# Fitting a helical minibinder to HPr

An exposed patch of hydrocarbon side chains, interspersed with serines and bordered by charged residues, poses an awkward chemical problem. A binder has to match its shape while compensating any polar group that it strips of water. Here the patch belonged to a Bacillaceae protein of the phosphotransferase system HPr family, and the starting binder had 66 residues in three helices.

Target sequence: MEVKESFHIDRNGSHQMINLVQQANQFQSYIVLETNNKVVNCKSLISISAFLVPSENITLKAVGDDAKEAVTTLQRLFK

Starting binder sequence: SSEELAKEFEEILEELEKVLKKSEVYSDEQIKDHIRTVKERFKSMPEYREEIIEILKIALDYLLNN

Predicted starting complex, target first:
């Protein structure tokens, strides 16, 4: 099952990146942030730590049995 | 200053690389790719250098405490 949710985020999202990694690792789904042509694995600390939150729309995508729960929980970090 | 930020960046990145290697969670290739990516961003996005350093510090602190 694939679930997506899109947001507009300003530059100040960097403080949430570690929380994102910690919470994303509690789910079985494959979870990524997508921006234009860039895909960042939300469970990978090194991928997330190299990521700068753009001042544009991003998409949180999860694929797996718990994908809906994952997106519902994680999108709160961006709202 | 720009020189101070560059020095801080190199120091934190070197420490992060050491911790990542010690963790044994990441392959040498994953660590190498991460280091390359972060260096490219630091070079190409000077307006974000302080944010880049802050993210690396947060990641390093997380690894050292977990």
């Amino acid at each position: 099952m694939e679930v997506k949710e899109s947001f507009h985020i300003d530059r100040n999202g960097s403080h949430q990146m570690i929380n994102l990694v910690q919470q994303a690792n509690q789910f079985q789904s494959y979870i990524v942030l997508e921006t234009n042509n860039k895909v960042v694995n939300c469970k990978s600390l090194i991928s997330i730590s190299a990521f700068l939150v753009p001042s544009e729309n991003i998409t949180l995508k999860a694929v797996g049995d718990d994908a809906k729960e994952a997106v519902t929980t994680l999108q709160r970090l961006f709202k | 200053s720009s020189e101070e930020l560059a020095k801080e960046f190199e120091e934190i990145l070197e420490e992060l690389e050491k911790v990542l290697k010690k963790s044994e969670v990441y392959s040498d290739e994953q660590i190498k790719d991460h280091i390359r990516t972060v260096k490219e961003r630091f070079k190409s996005m000077p307006e974000y250098r302080e944010e880049i350093i802050e993210i690396l510090k947060i990641a390093l602190d997380y690894l050292l405490n977990n």

All structures and all changes in binding came from computation, and none was measured. At each step a script edited the current lead, meaning the best design up to that point.

## Step 1: T to I at position 37

The sequence containing T to I at position 37 was predicted to bind the target more loosely. The edit replaced a hydroxyl with hydrocarbon in the binder's second helix. Neither the starting design nor the variant could be placed reliably on HPr, so no contact explained the loss. The starting design remained the current lead.

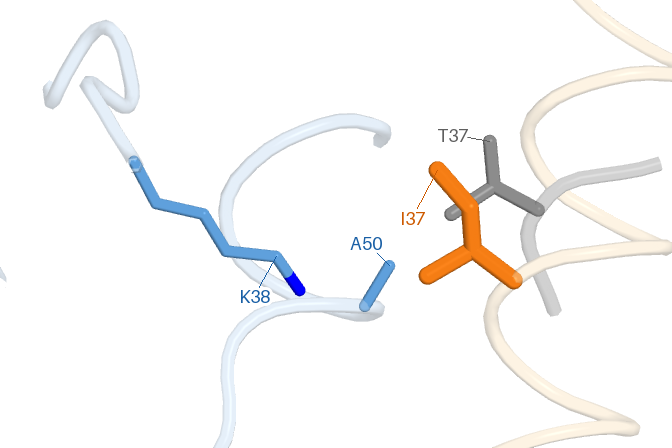
T to I at binder position 37, with the old side chain in gray, the new one in orange and target residues K38 and A50 in blue. Each close-up shows one of several predicted models, with close polar atoms joined by dashes; the text counts only contacts that most of the models share.

## Step 2: I to W at position 52

The variant with I to W at position 52 was expected to bind less strongly and was dropped. A bulky indole may have fitted poorly on the third helix, but without a dependable model of the complex this was conjecture.

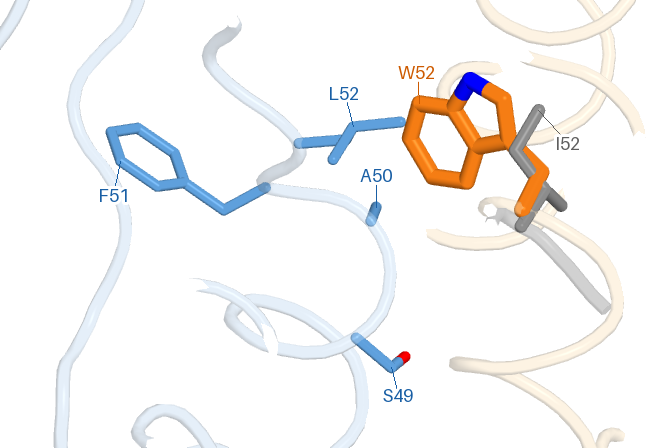
I to W at binder position 52, with target residues S49, A50, F51 and L52.

## Step 3: Y to D at position 48

When Y to D at position 48 was applied to the binder, predicted binding went down. A small carboxylate replaced an aromatic ring in the loop before the third helix. Its partners on the target, if any, were uncertain, and the edit was not kept.

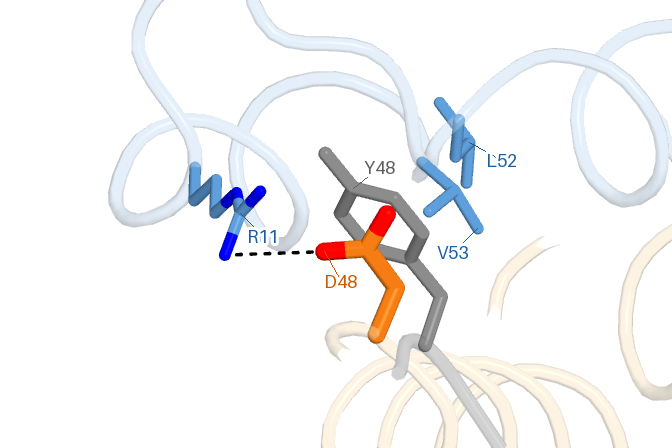
Y to D at binder position 48, with target residues R11, L52 and V53.

## Step 4: R to D at position 41

In silico, affinity with R to D at position 41 declined relative to the current lead, which stayed in place. The edit reversed a charge and put a poor helix former into the second helix. Either could have mattered, and the docking was too uncertain to say which.

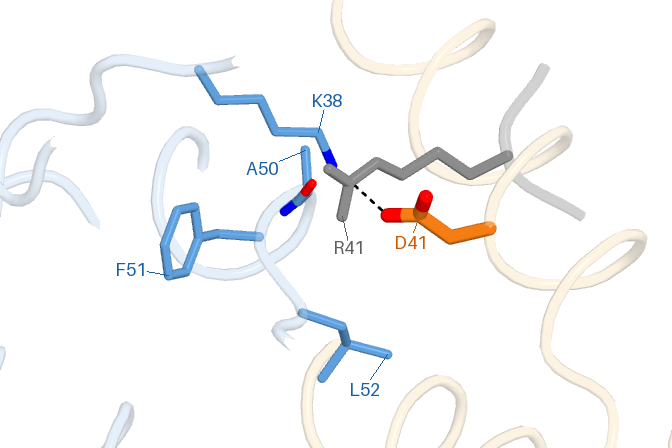
R to D at binder position 41, with target residues K38, A50, F51 and L52.

## Step 5: E to I at position 51

With E to I at position 51, the binder's modelled hold on the target was essentially unchanged. Exchanging an acid for a branched hydrocarbon early in the third helix left the binding mode unresolved, and the edit was not carried forward.

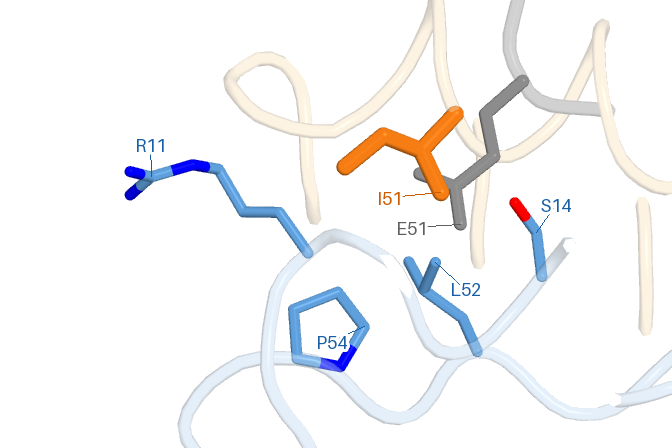
E to I at binder position 51, with target residues R11, S14, L52 and P54.

## Step 6: E to Q at position 51

The sequence containing E to Q at position 51 bound more loosely in the prediction and was set aside. Both glutamine and isoleucine removed the charge, so neutralization alone seemed an unlikely cause. There were no trustworthy contacts to explain the difference.

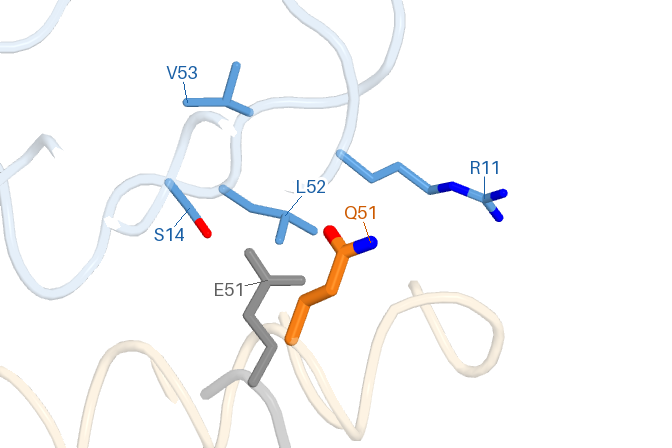
E to Q at binder position 51, with target residues R11, S14, L52 and V53.

## Step 7: R to Y at position 41

The variant with R to Y at position 41 was computed to bind less strongly. An acid and an aromatic ring had now both fared worse than arginine, suggesting that its charge or reach was useful, although the binder's placement remained doubtful. R41 was retained.

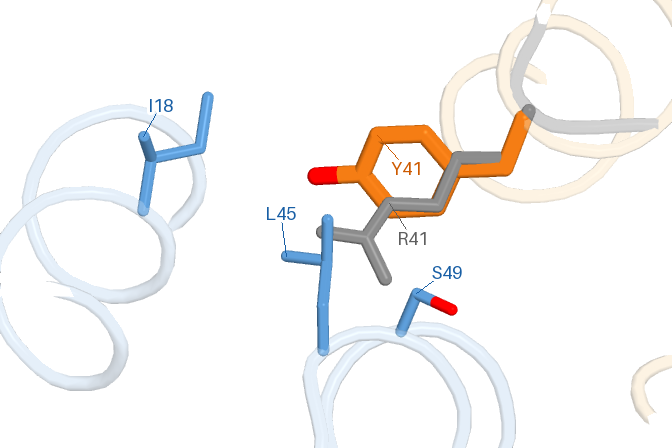
R to Y at binder position 41, with the old binder overlaid on the new pose and target residues I18, L45 and S49 drawn.

## Step 8: M to T at position 45 and Y to D at position 48

When M to T at position 45 and Y to D at position 48 were applied together, computed binding went down. Both made the same loop more polar, and no clear docking emerged. Threonine did not rescue the aspartate edit tried earlier, and the pair was discarded.

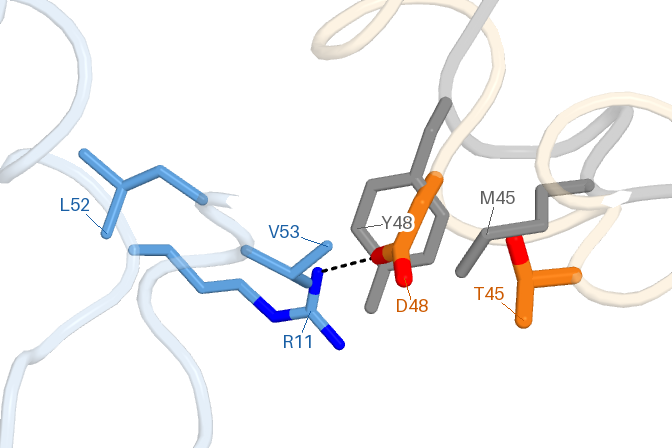
M to T at binder position 45 and Y to D at position 48, with target residues R11, L52 and V53.

## Step 9: L to R at position 20

Modelled affinity with L to R at position 20 fell below that of the current lead, so the leucine stayed. A charge at this point in the first helix might have disrupted nonpolar packing, but neither complex was defined well enough to show it.

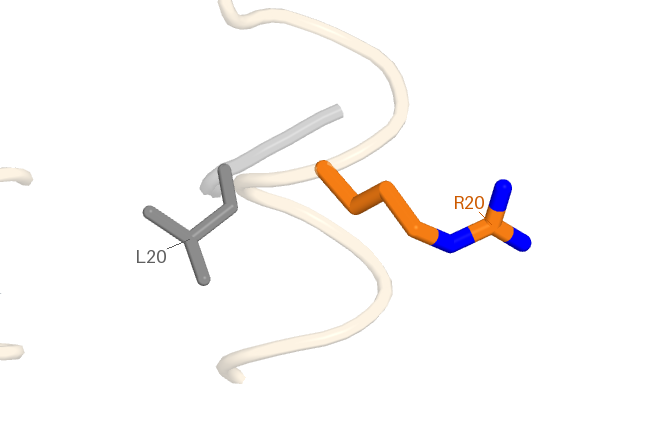
L to R at binder position 20, with the old binder overlaid on the new pose and no target residue near enough to draw.

## Step 10: Y to F at position 62

With Y to F at position 62, the predicted hold on HPr was about the same. The edit removed only a hydroxyl from this third-helix ring, so that group appeared dispensable in a binder that still lacked a settled orientation. The current lead kept its tyrosine.

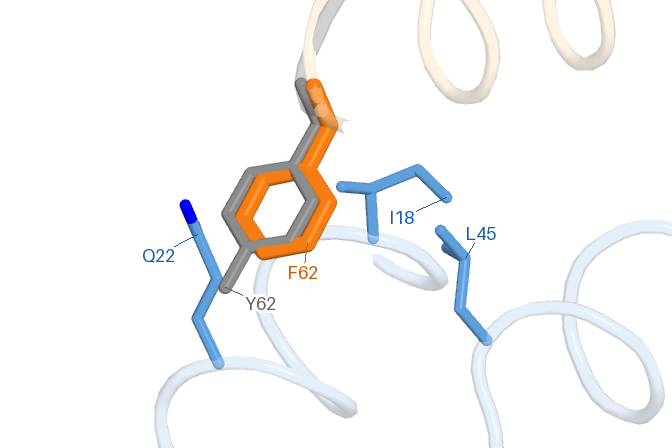
Y to F at binder position 62, with target residues I18, Q22 and L45.

## Step 11: Y to L at position 26

The sequence containing Y to L at position 26 was predicted to bind more loosely and was not kept. Leucine preserved hydrophobicity in the loop after the first helix but gave up the ring and its hydroxyl. The uncertain models could not show which was missed.

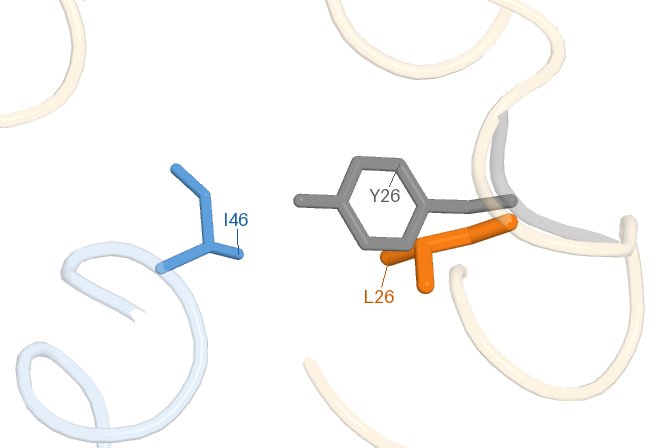
Y to L at binder position 26, with the old binder overlaid on the new pose and target residue I46 drawn.

## Step 12: H to R at position 34

The variant with H to R at position 34 was expected to bind less strongly. A compact imidazole on the second helix became a long, flexible cation, with no reliable contacts to account for the result. The starting design was still the current lead.

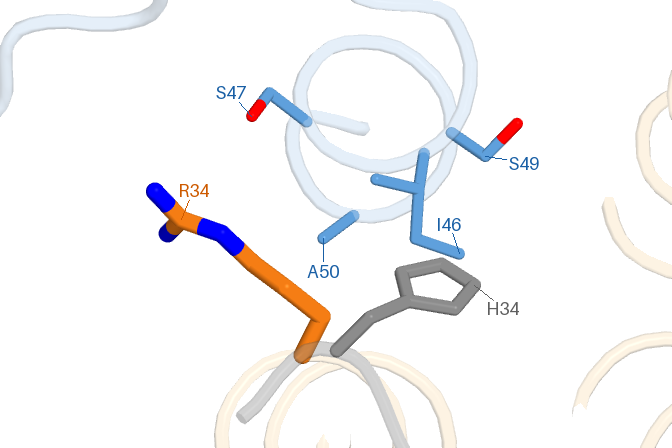
H to R at binder position 34, with target residues I46, S47, S49 and A50.

## Step 13: Y to V at position 48 and A to L at position 59

When Y to V at position 48 and A to L at position 59 were applied, predicted binding went up sharply. For the first time the binder took a well-defined position on HPr. Its V48, in the loop, rested against target V53 and P54, while its L59, on the third helix, met target L45.

Both were hydrocarbon contacts, at separate parts of the site. Plausibly the smaller valine let the binder's loop sit closer, while leucine reached a surface that alanine could not. Neither edit was tried alone, so the gain belonged to the pair. Both were carried forward in the new current lead.

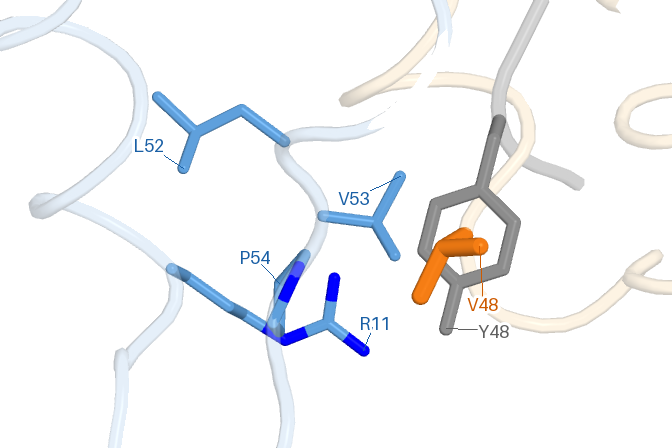
Y to V at binder position 48, with target residues R11, L52, V53 and P54.

## Step 14: E to F at position 51

In silico, affinity with E to F at position 51 improved over the current lead. The glutamate had lain against target R11 and P54 and formed a salt bridge with that arginine. Phenylalanine gave up the bridge but still touched both residues, and it also reached target G13, S14, L52 and V53. Elsewhere, binder E54 and I58 closed onto target S14, and binder R41 lost its hydrogen bond to the backbone of target A50.

Covering this surface with a broad ring was probably worth more than an exposed ion pair. Isoleucine had made no evident difference here, perhaps because of its shape or because that earlier binder had no settled position. The phenylalanine joined the current lead.

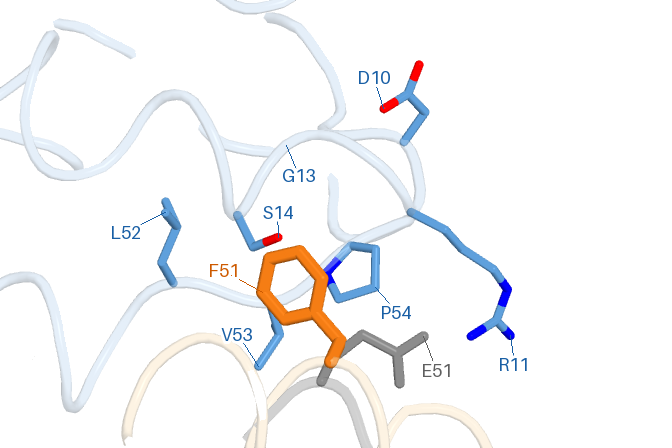
E to F at binder position 51, with target residues D10, R11, G13, S14, L52, V53 and P54.

## Step 15: T to I at position 37

With T to I at position 37, the binder's predicted hold on the target was stronger. Threonine had touched only target A50, whereas isoleucine lay against both A50 and the target's own F51. Binder E50 gained a salt bridge to target R11, and binder R41 lost a hydrogen bond to the backbone of target F51.

The extra hydrocarbon likely suited a surface made of a methyl group and a phenyl ring. The same edit had been unfavorable in step 1, which suggested that it paid only once the second helix was held against that surface. This variant became the current lead.

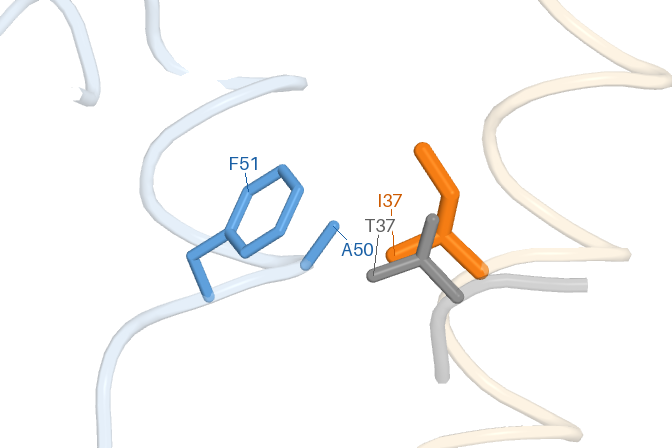
T to I at binder position 37, with target residues A50 and F51.

## Step 16: H to A at position 34

The sequence containing H to A at position 34 was predicted to bind far more loosely. The histidine had packed against target I46 and A50 while hydrogen bonding to the I46 backbone and to target S49. With alanine, the binder could no longer be placed with confidence. The imidazole apparently anchored the second helix by satisfying polar groups within a greasy patch, which a methyl group cannot do. H34 was retained.

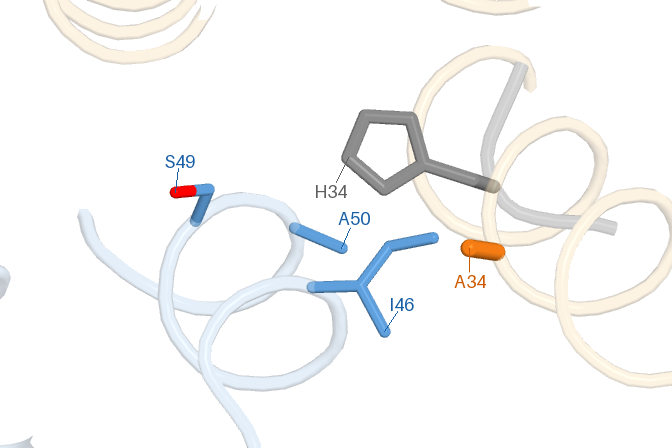
H to A at binder position 34, with target residues I46, S49 and A50.

## Step 17: I to W at position 37 and E to K at position 47

The variant with I to W at position 37 and E to K at position 47 was computed to bind much less strongly. Tryptophan touched target K38 and A50 and hydrogen bonded to the A50 backbone, but it lost isoleucine's contact with target F51. In the binder's loop, E47 had made a backbone hydrogen bond to target R11, which the lysine merely grazed. The salt bridge from binder E50 to R11 also disappeared, although binder R41 regained its bond to the target A50 backbone.

The indole may have been too large, or the lysine may have repelled target R11. The two effects could not be separated, and neither edit was kept.

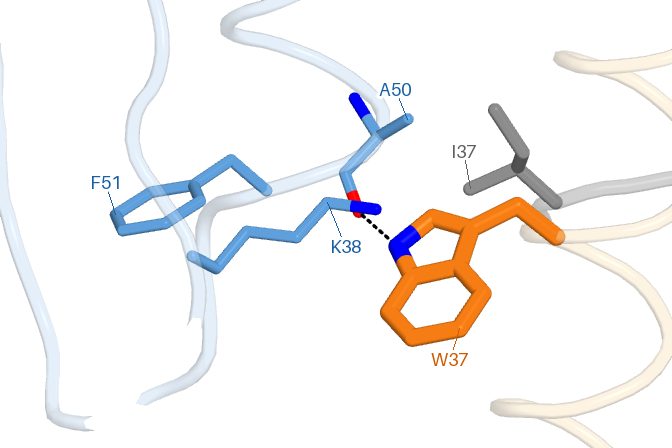
I to W at binder position 37, with target residues K38, A50 and F51.

## Step 18: V to K at position 38

When V to K at position 38 was applied, modelled binding dropped steeply. The valine, on the second helix, had sat against target A50. Lysine instead hydrogen bonded to target S49, while binder H34 lost its own bond to that serine and both H34 and I37 came away from target A50. Binder R41 recovered its hydrogen bond to the A50 backbone.

The long, charged side chain seemed to take the histidine's partner and pry apart the surrounding packing, at a cost the new bonds did not cover. The current lead was unchanged.

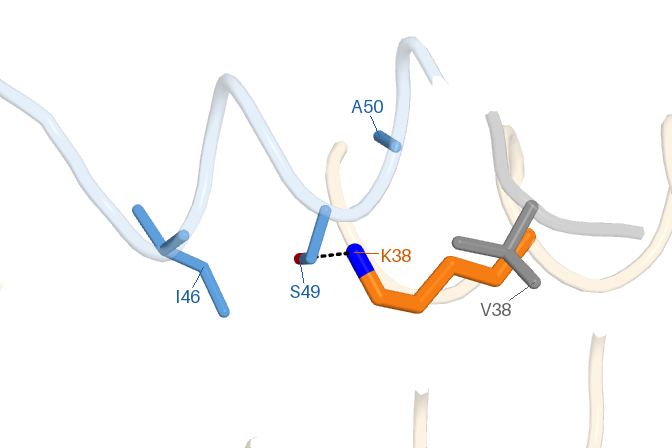
V to K at binder position 38, with target residues I46, S49 and A50.

## Step 19: V to K at position 38 and Y to H at position 62

Computed affinity with V to K at position 38 and Y to H at position 62 fell far below that of the current lead. Lysine traded valine's packing on target A50 for hydrogen bonds to target S49 and the I46 backbone. Again binder H34 lost its bond to S49, and H34 and I37 lost contact with A50. The new H62 touched target I18 and L45 as tyrosine had, and binder L59 gained a contact with target S49.

Lysine alone had already caused a large predicted loss, so it was the likely cause here, and the effect of H62 remained unknown. Both edits were discarded.

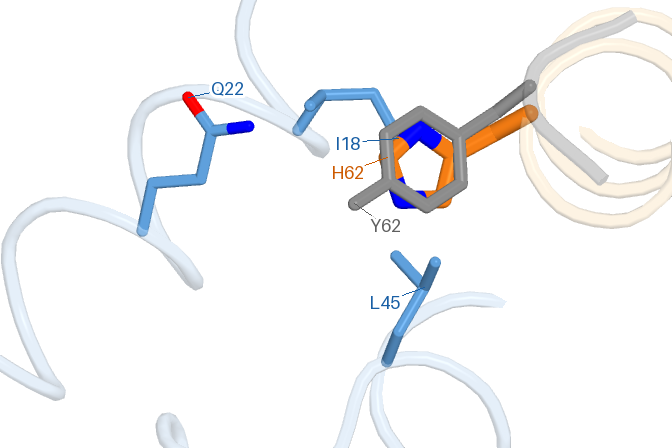
Y to H at binder position 62, with target residues I18, Q22 and L45.

## The resulting design and what HPr asks of a binder

The best design was that of step 15, which was predicted to bind far better than the start, through a confidently modelled interface. It carried T to I at position 37, Y to V at position 48, E to F at position 51 and A to L at position 59.

Final binder sequence: SSEELAKEFEEILEELEKVLKKSEVYSDEQIKDHIRIVKERFKSMPEVREFIIEILKILLDYLLNN

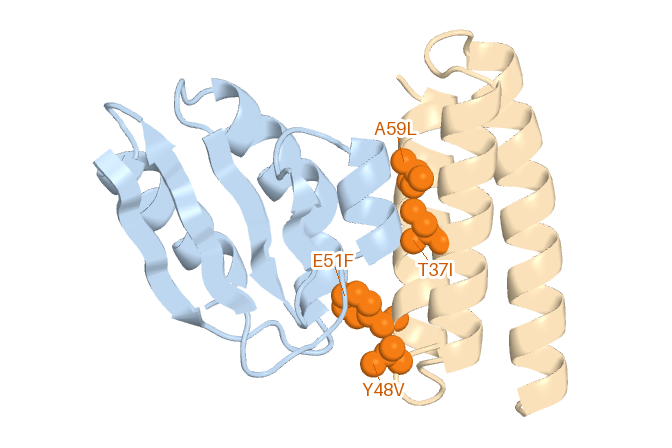
The whole final complex, with the target in pale blue, the binder in pale orange and the side chains that differ from the start as orange spheres.

The predictions favored a broad nonpolar face with side chains sized to each part of the site. At one end, a small branched residue at binder position 48 met target P54, and binder M45 met target V53. An aromatic ring at position 51 spanned the target from R11, G13 and S14 to L52, V53 and P54. Along the third helix, binder I55, I58, L59 and Y62 together covered target S14, M17, I18, L45 and S49. Binder L20 and Y26 lay against target I46.

Around target A50, the models favored close packing by compact hydrocarbons at binder positions 37 and 38, with binder I37 and R41 against target F51. The key polar residue was histidine at binder position 34, which bonded to target S49 and the I46 backbone. At the rim, an acid at binder position 50 paired with target R11.

The predictions argued against trimming that histidine to alanine, putting lysine at position 38, or combining a bulky ring at position 37 with a positive charge at position 47. Variants that gained hydrogen bonds while giving up packing on target A50 or F51 were all predicted to bind far more weakly.